Student: A lone histidine lies among the helices and loops of this site on an archaeal ArsR family transcriptional regulator.

The target is: MPDLYCIVMEIWPYILPLPVDRSRQVEFLMAVLGSHVSMDILRCIGSKGVIYQKELISELPYSNKTVISKLRKLVELGVLAEGMEKKVEDGRVRWVKRYEATDIGRWIIYLLIPPQSMNREEVMDVVKMLLKLYIDSLSKLCRNYGIEKKIILSIISEYVGRLDES

The starting minibinder is: MSEDERDRLRLALVLQAVNAQIRYLKGGISAEEFKRRLRRIMREARASGDDEFARKLADMQLSFLRFLKRQGDGSPYQELKDFLRQ

The two are predicted to dock like this:
């Protein structure tokens, strides 16, 4: 049986942030990446990371109930966040359901987009988001152990320099 | 097989399936290599004796192939759908 380290190394840099509990990890993966409806929703949202419920219903070949059910599941799993947006049209106020990808959600959406479907700026936004996730985690580690952030920056600079050598 | 051993096998097979799917989507492996990995993963799942999980994993793989078909890549679905529905 291959260990999890070998699996991560095979898909680097495409890391999957997963729940701690093993059965929850399987449930998460199957709910998100094992559902073509969920994957279609995420592809519709795309790199913009935001979509209205009406847009999904109009663009996807699934019943309203199916789409709404999958949206609720994606919110429950922390992939999307649901919001209400105030719209003023012809002087009338109307509230519409809006979905926004979380940081984890944006990463999963990136995994589902073929490389040729993203422009340079979209790829750079993904790289920035990935670095933010790692830097936020490293900052917490540094704070907990009293490690100065300048030491981490020095290490990063050294490794970035190595990329140019080979 | 203990419950812990079963949980580890389930996770390992799901992660292998997801790995193959992501690498194929990103162009990191060929369609032939993707299909070879898919078949190997399913044979291992079916041989494990965990029939409920093997069925769920086959459904997961089939869903990915349907997603590919909607994206314009229908060949893996056509080739593998019957194998997955065994």

How do they meet?

Tutor: Binder helix 1 runs from target R22 toward the loop around P115, while helix 3 lies along target M30, M39 and that histidine, H36. All structures and binding effects here are computed, not measured. Each round alters the binder and is compared with the incumbent, the best design so far.

Student: What happens in round 1, with I22V, K56F and F67W?

Tutor: The predicted effect is strongly negative. Originally, I22 in helix 1 meets target Y14 and L111, while K56 and F67 in helix 3 cover target M30 and M39. The variant cannot be placed reliably, so the cause is unclear.

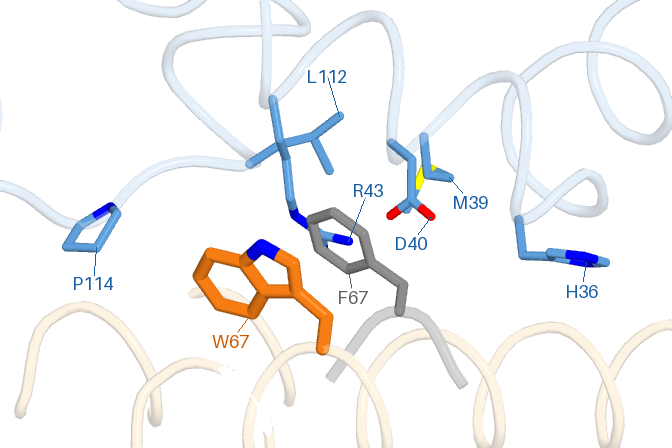
F67W near target M39 and R43, with the old side chain gray, the new one orange and target residues blue. In every panel, a dashed line is a polar contact in that particular model; the description keeps to bonds found in a majority of the models.

Student: Round 2 has G27Q, G28Q and R66E.

Tutor: Predicted binding is essentially unchanged, so the starting design stays. The glutamines, in the loop after helix 1, only graze the target. Position 66 in helix 3 rests against target H36 with either charge, suggesting charge matters little there.

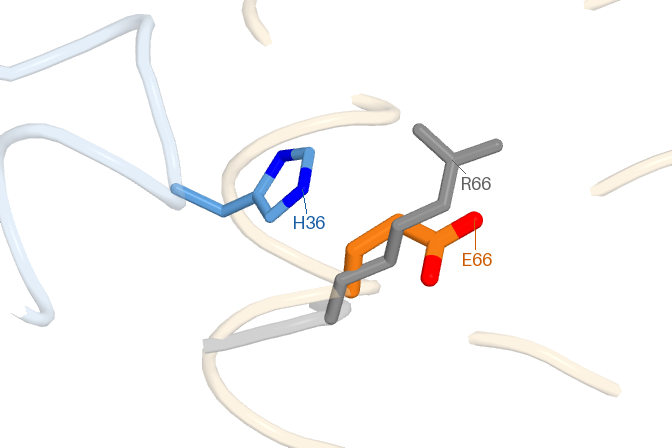
R66E beside target H36.

Student: And K26Q with G74P in round 3?

Tutor: They are predicted to diminish binding sharply. K26, ending helix 1, lies against target Y14 and hydrogen-bonds to the backbone of Y110 and I113, as suits an amine facing carbonyls. The shorter, neutral glutamine bonds to target L111 instead. Position 74 in helix 4 has no lasting contact either way.

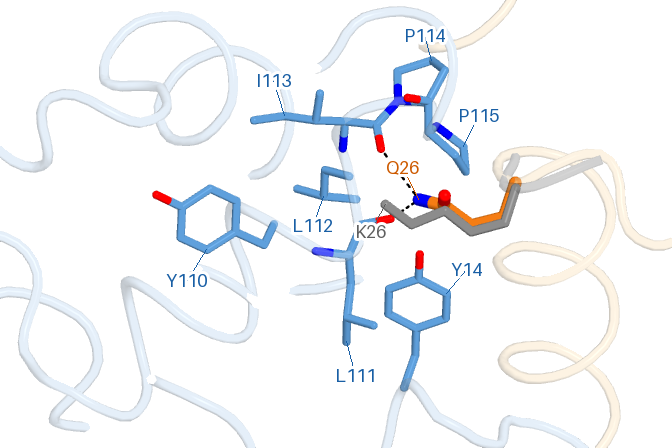
K26Q near target Y14, Y110, L111 and I113.

Student: Round 4 pairs K26Q with S63G.

Tutor: The predicted effect is heavily negative. Q26 keeps only target P115, and glycine in helix 3 lacks the hydroxyl that lets S63 bond to the target's G34 backbone. Both losses may contribute.

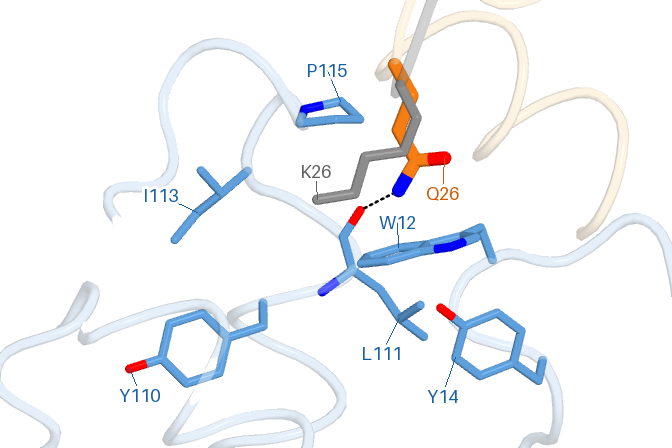
K26Q near target Y110, I113 and P115.

Student: What about round 5, L11Y and K26L?

Tutor: These are predicted to diminish binding greatly. Leucine at 26 touches target P115, but its side chain cannot hydrogen-bond. At 11 in helix 1, tyrosine gains a bond to target Q25 while giving up leucine's nonpolar contact with L4 and V26.

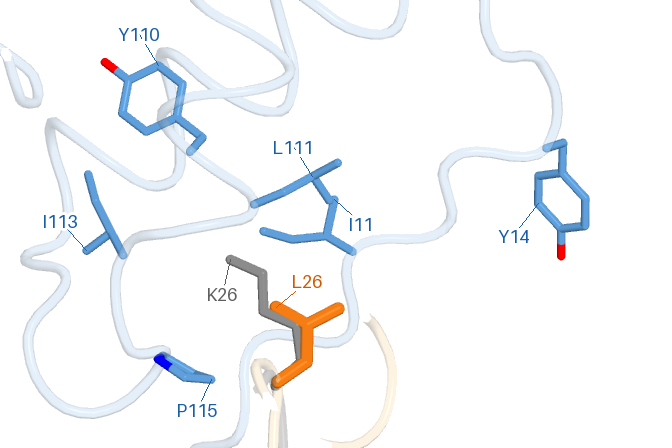
K26L near target Y14, Y110 and P115.

Student: Round 6 brings L15V, Q16M and I22M, all in helix 1.

Tutor: The predicted effect is negative. The smaller V15 no longer reaches target I7 or L29, M16 loses a faint touch on I7, and M22 keeps target L111 but loses Y14. Thinner hydrophobic packing is a plausible cause.

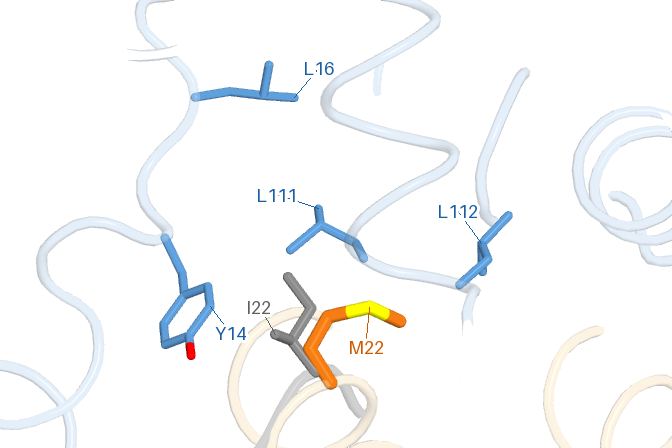
I22M near target Y14 and L111.

Student: How do D7E, L25I and G27Q fare in round 7?

Tutor: They are predicted to boost binding, and this becomes the incumbent. I25, late in helix 1, adds target P114 to leucine's contact with L112. Q27 lies on target P115 and hydrogen-bonds to Q116, where glycine offered nothing steady. E7 in helix 1 loses a marginal touch on target R22. The closer fit to the proline loop probably helps, though no substitution is isolated.

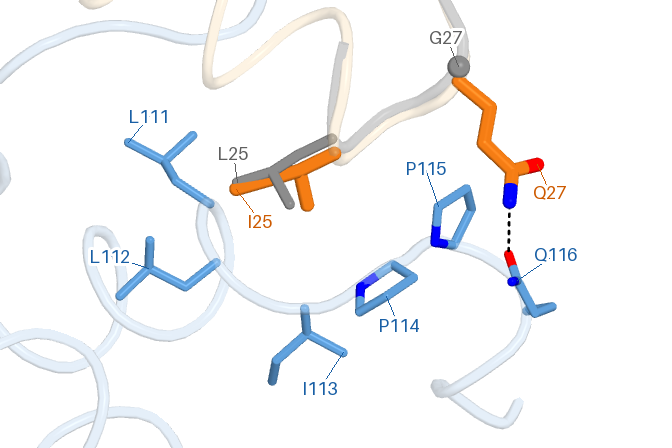
L25I and G27Q near target L112, P114, P115 and Q116.

Student: Round 8 tries N19M and K26I.

Tutor: The predicted effect is strongly negative. Position 19 in helix 1 moves from target I11 to L16. Isoleucine at 26 meets target P115 but forfeits lysine's backbone bonds and its contact with Y14, the likelier cost.

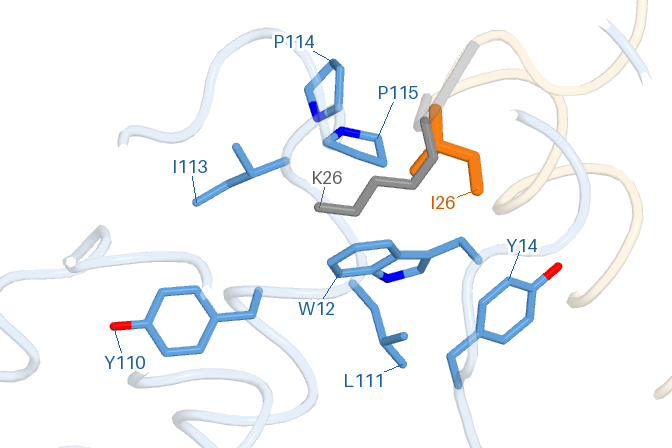
K26I near target Y14, Y110, I113 and P115.

Student: And round 9, K26R with R66E?

Tutor: Together they are predicted to diminish binding sharply. Yet arginine keeps the backbone bonds to target Y110 and I113, and E66 adds a bond to target H36, so these contacts do not explain it. R66E was tolerated in round 2, which casts suspicion on arginine. Its broader head may fit poorly, and binder I22 does lose target Y14.

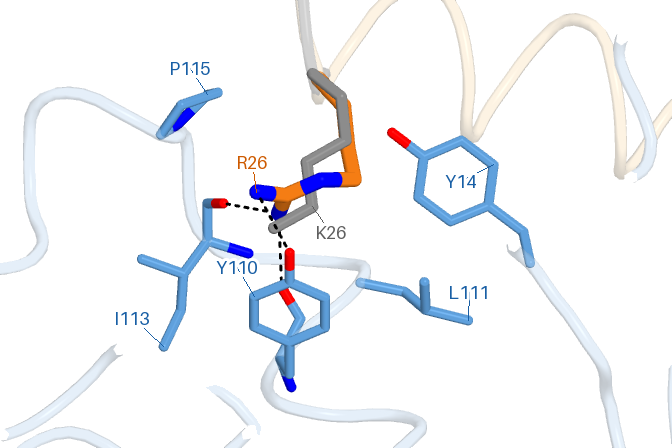
K26R near target Y14, Y110 and I113.

Student: Round 10 has L15I and F53K.

Tutor: The predicted effect is about neutral, and the incumbent stays. I15 only brushes target L29, which leucine rested on, and lysine in helix 3 gives up phenylalanine's contact with target M30. Neither original contact seems essential.

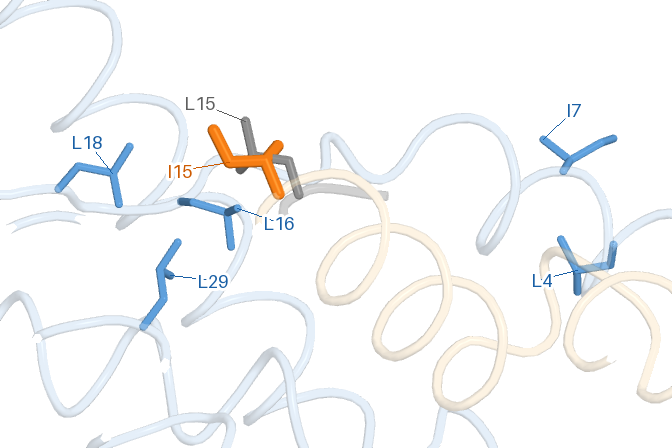
L15I near target L16 and L29.

Student: What do L11R and F67L do in round 11?

Tutor: They are predicted to diminish binding. R11 loses leucine's contact with target Q25 and brings a positive charge near R22, where repulsion is likely. L67 keeps target M39 and R43 but misses L112, which the larger ring reached.

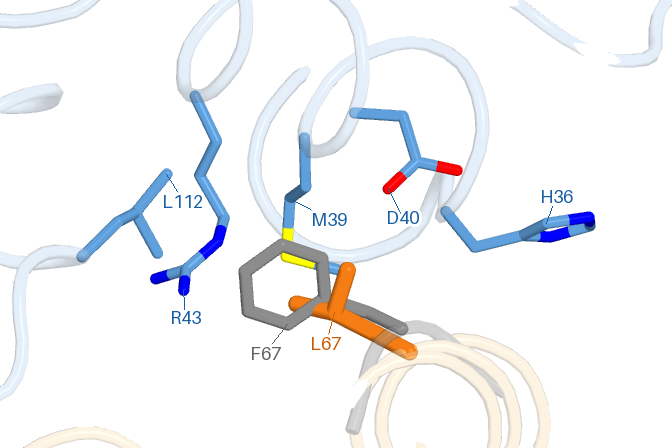
F67L near target M39, R43 and L112.

Student: Round 12 combines I25E and F67M.

Tutor: The predicted effect is heavily negative, though the variant's position on the target is uncertain. Both original residues touch target L112. A carboxylate probably suits that nonpolar surface poorly, and flexible methionine may not replace a rigid ring.

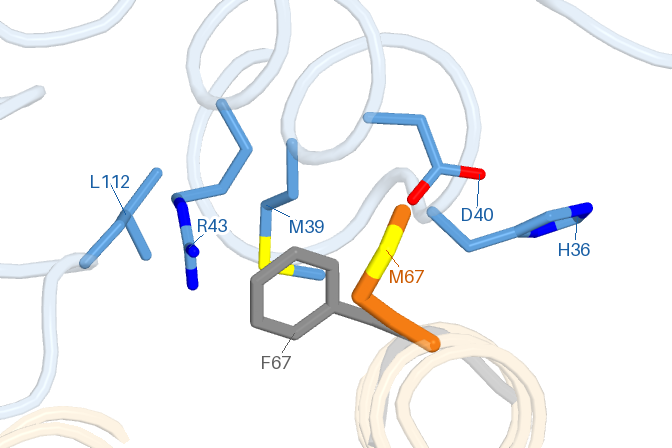
F67M, overlaid on the earlier design's pose, near target M39, R43 and L112.

Student: And V18A with N19F in round 13?

Tutor: The pair is predicted to boost binding, and becomes the incumbent. In helix 1, alanine gives up valine's contact with target L16 and only skims L33. Phenylalanine takes over L16, whereas asparagine lay against target I11. Binder L57 and M60 also gain target M30 and L33, respectively. A small residue beside a large ring may seat the helices better, but the credit cannot be divided.

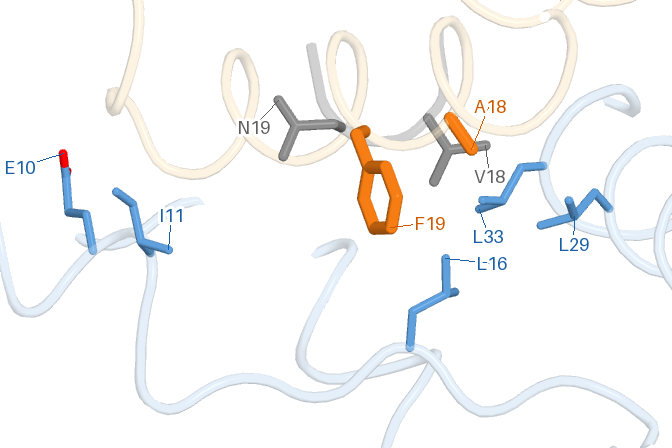
N19F and V18A near target L16, L29 and L33.

Student: Round 14 makes R8N and L11I.

Tutor: Predicted binding hardly moves, so neither is kept. N8 in helix 1 replaces a like-charge encounter with target R22 by a hydrogen bond, while I11 keeps target V26 but loses Q25. These changes may cancel, or both may be minor.

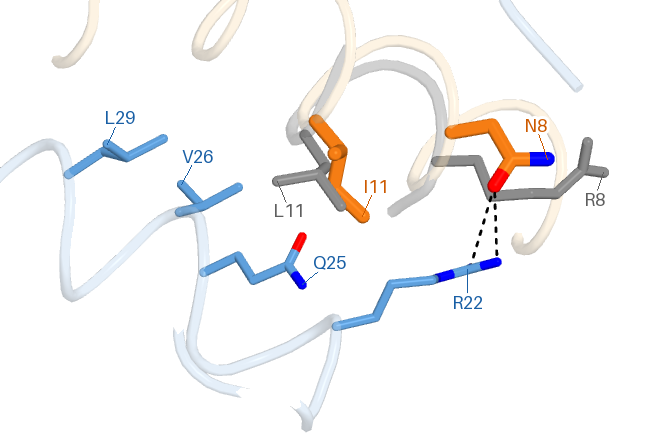
L11I and R8N near target R22, Q25 and V26.

Student: What about R8H and F67I in round 15?

Tutor: The predicted effect is strongly negative. H8 only grazes target R22. Phenylalanine spanned target H36, M39 and R43, but the shorter, branched isoleucine retains just H36. Since position 8 tolerated asparagine, the missing ring is the likelier cause.

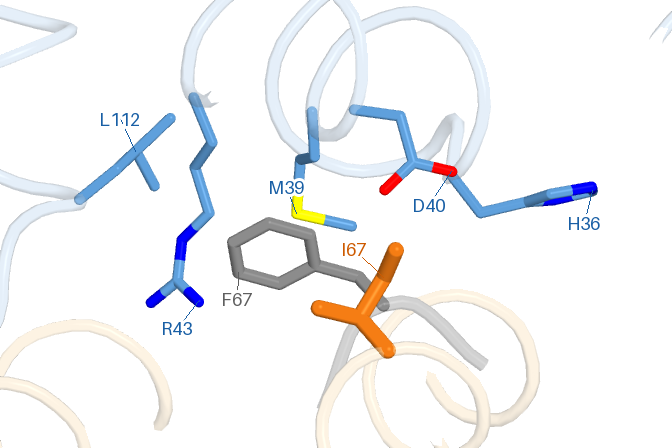
F67I near target H36, M39 and R43.

Student: Round 16 tries L11M and L15M.

Tutor: The predicted effect is negligible, and the incumbent stands. M11 keeps target Q25 and V26 but leaves R22. M15 adds target L18 to L29, while binder F19 loses target L16. Both positions seem to accept another nonpolar chain of similar size.

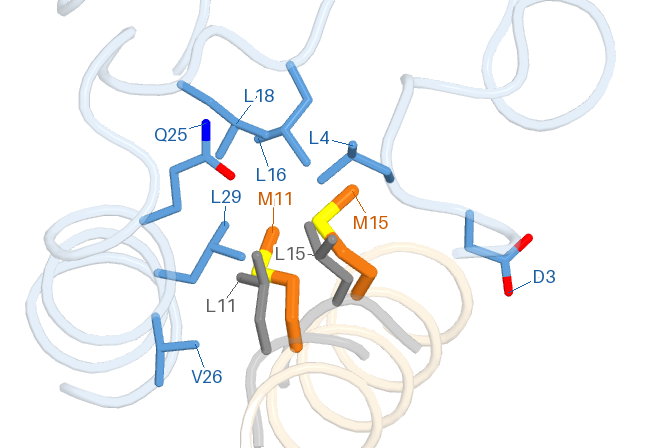
L11M and L15M near target L18, V26 and L29.

Student: And Q21E with F53Q in round 17?

Tutor: They are predicted to diminish binding. Position 21 in helix 1 trades a faint touch on target L33 for a salt bridge with R43, Q53 leaves target M30, and the binder shifts. Losing F53 was tolerated in round 10, so the new bridge may pull the binder out of its better fit.

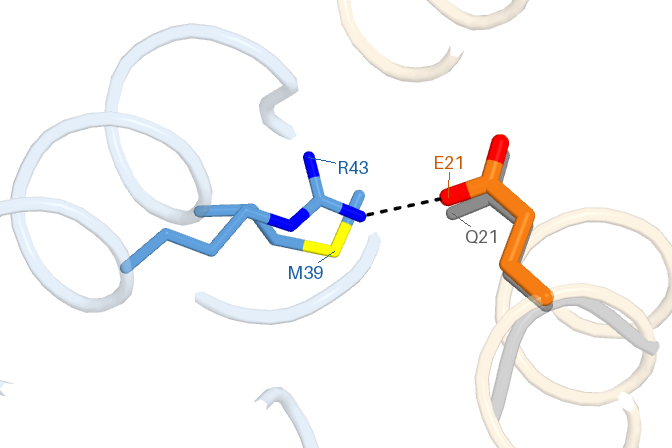
Q21E near target M39 and R43, with the old binder overlaid on the new pose.

Student: Which design is best overall?

Tutor: The round 13 design, carrying D7E, V18A, N19F, L25I and G27Q. It is predicted to bind far better than the start, with a confidently modelled interface.

Its sequence is: MSEDERERLRLALVLQAAFAQIRYIKQGISAEEFKRRLRRIMREARASGDDEFARKLADMQLSFLRFLKRQGDGSPYQELKDFLRQ

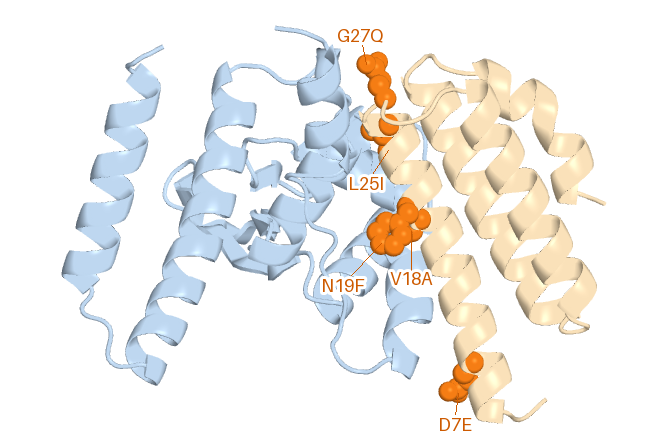
The final complex, with the target pale blue, the binder pale orange and side chains differing from the start as orange spheres.

Student: What does this target want from a binder?

Tutor: The predictions favor lysine at 26, against the backbone of target Y110 and I113, and phenylalanine at 67, across target H36, M39 and R43. Every variant replacing either fared worse, though always alongside other substitutions.

They also favor A18 with F19 near target L16, and I25 with Q27 along the proline loop. Medium-sized nonpolar chains suit 11, 15 and 22. Binder M60 covers target M30 and L33, S63 bonds to the G34 backbone, and D4 and R70 pair with target R22 and D40. Positions 8, 53 and 66 appear more forgiving. The predictions argue against glutamate at 21 or 25, arginine or tyrosine at 11, and assuming that arginine can stand in for lysine at 26.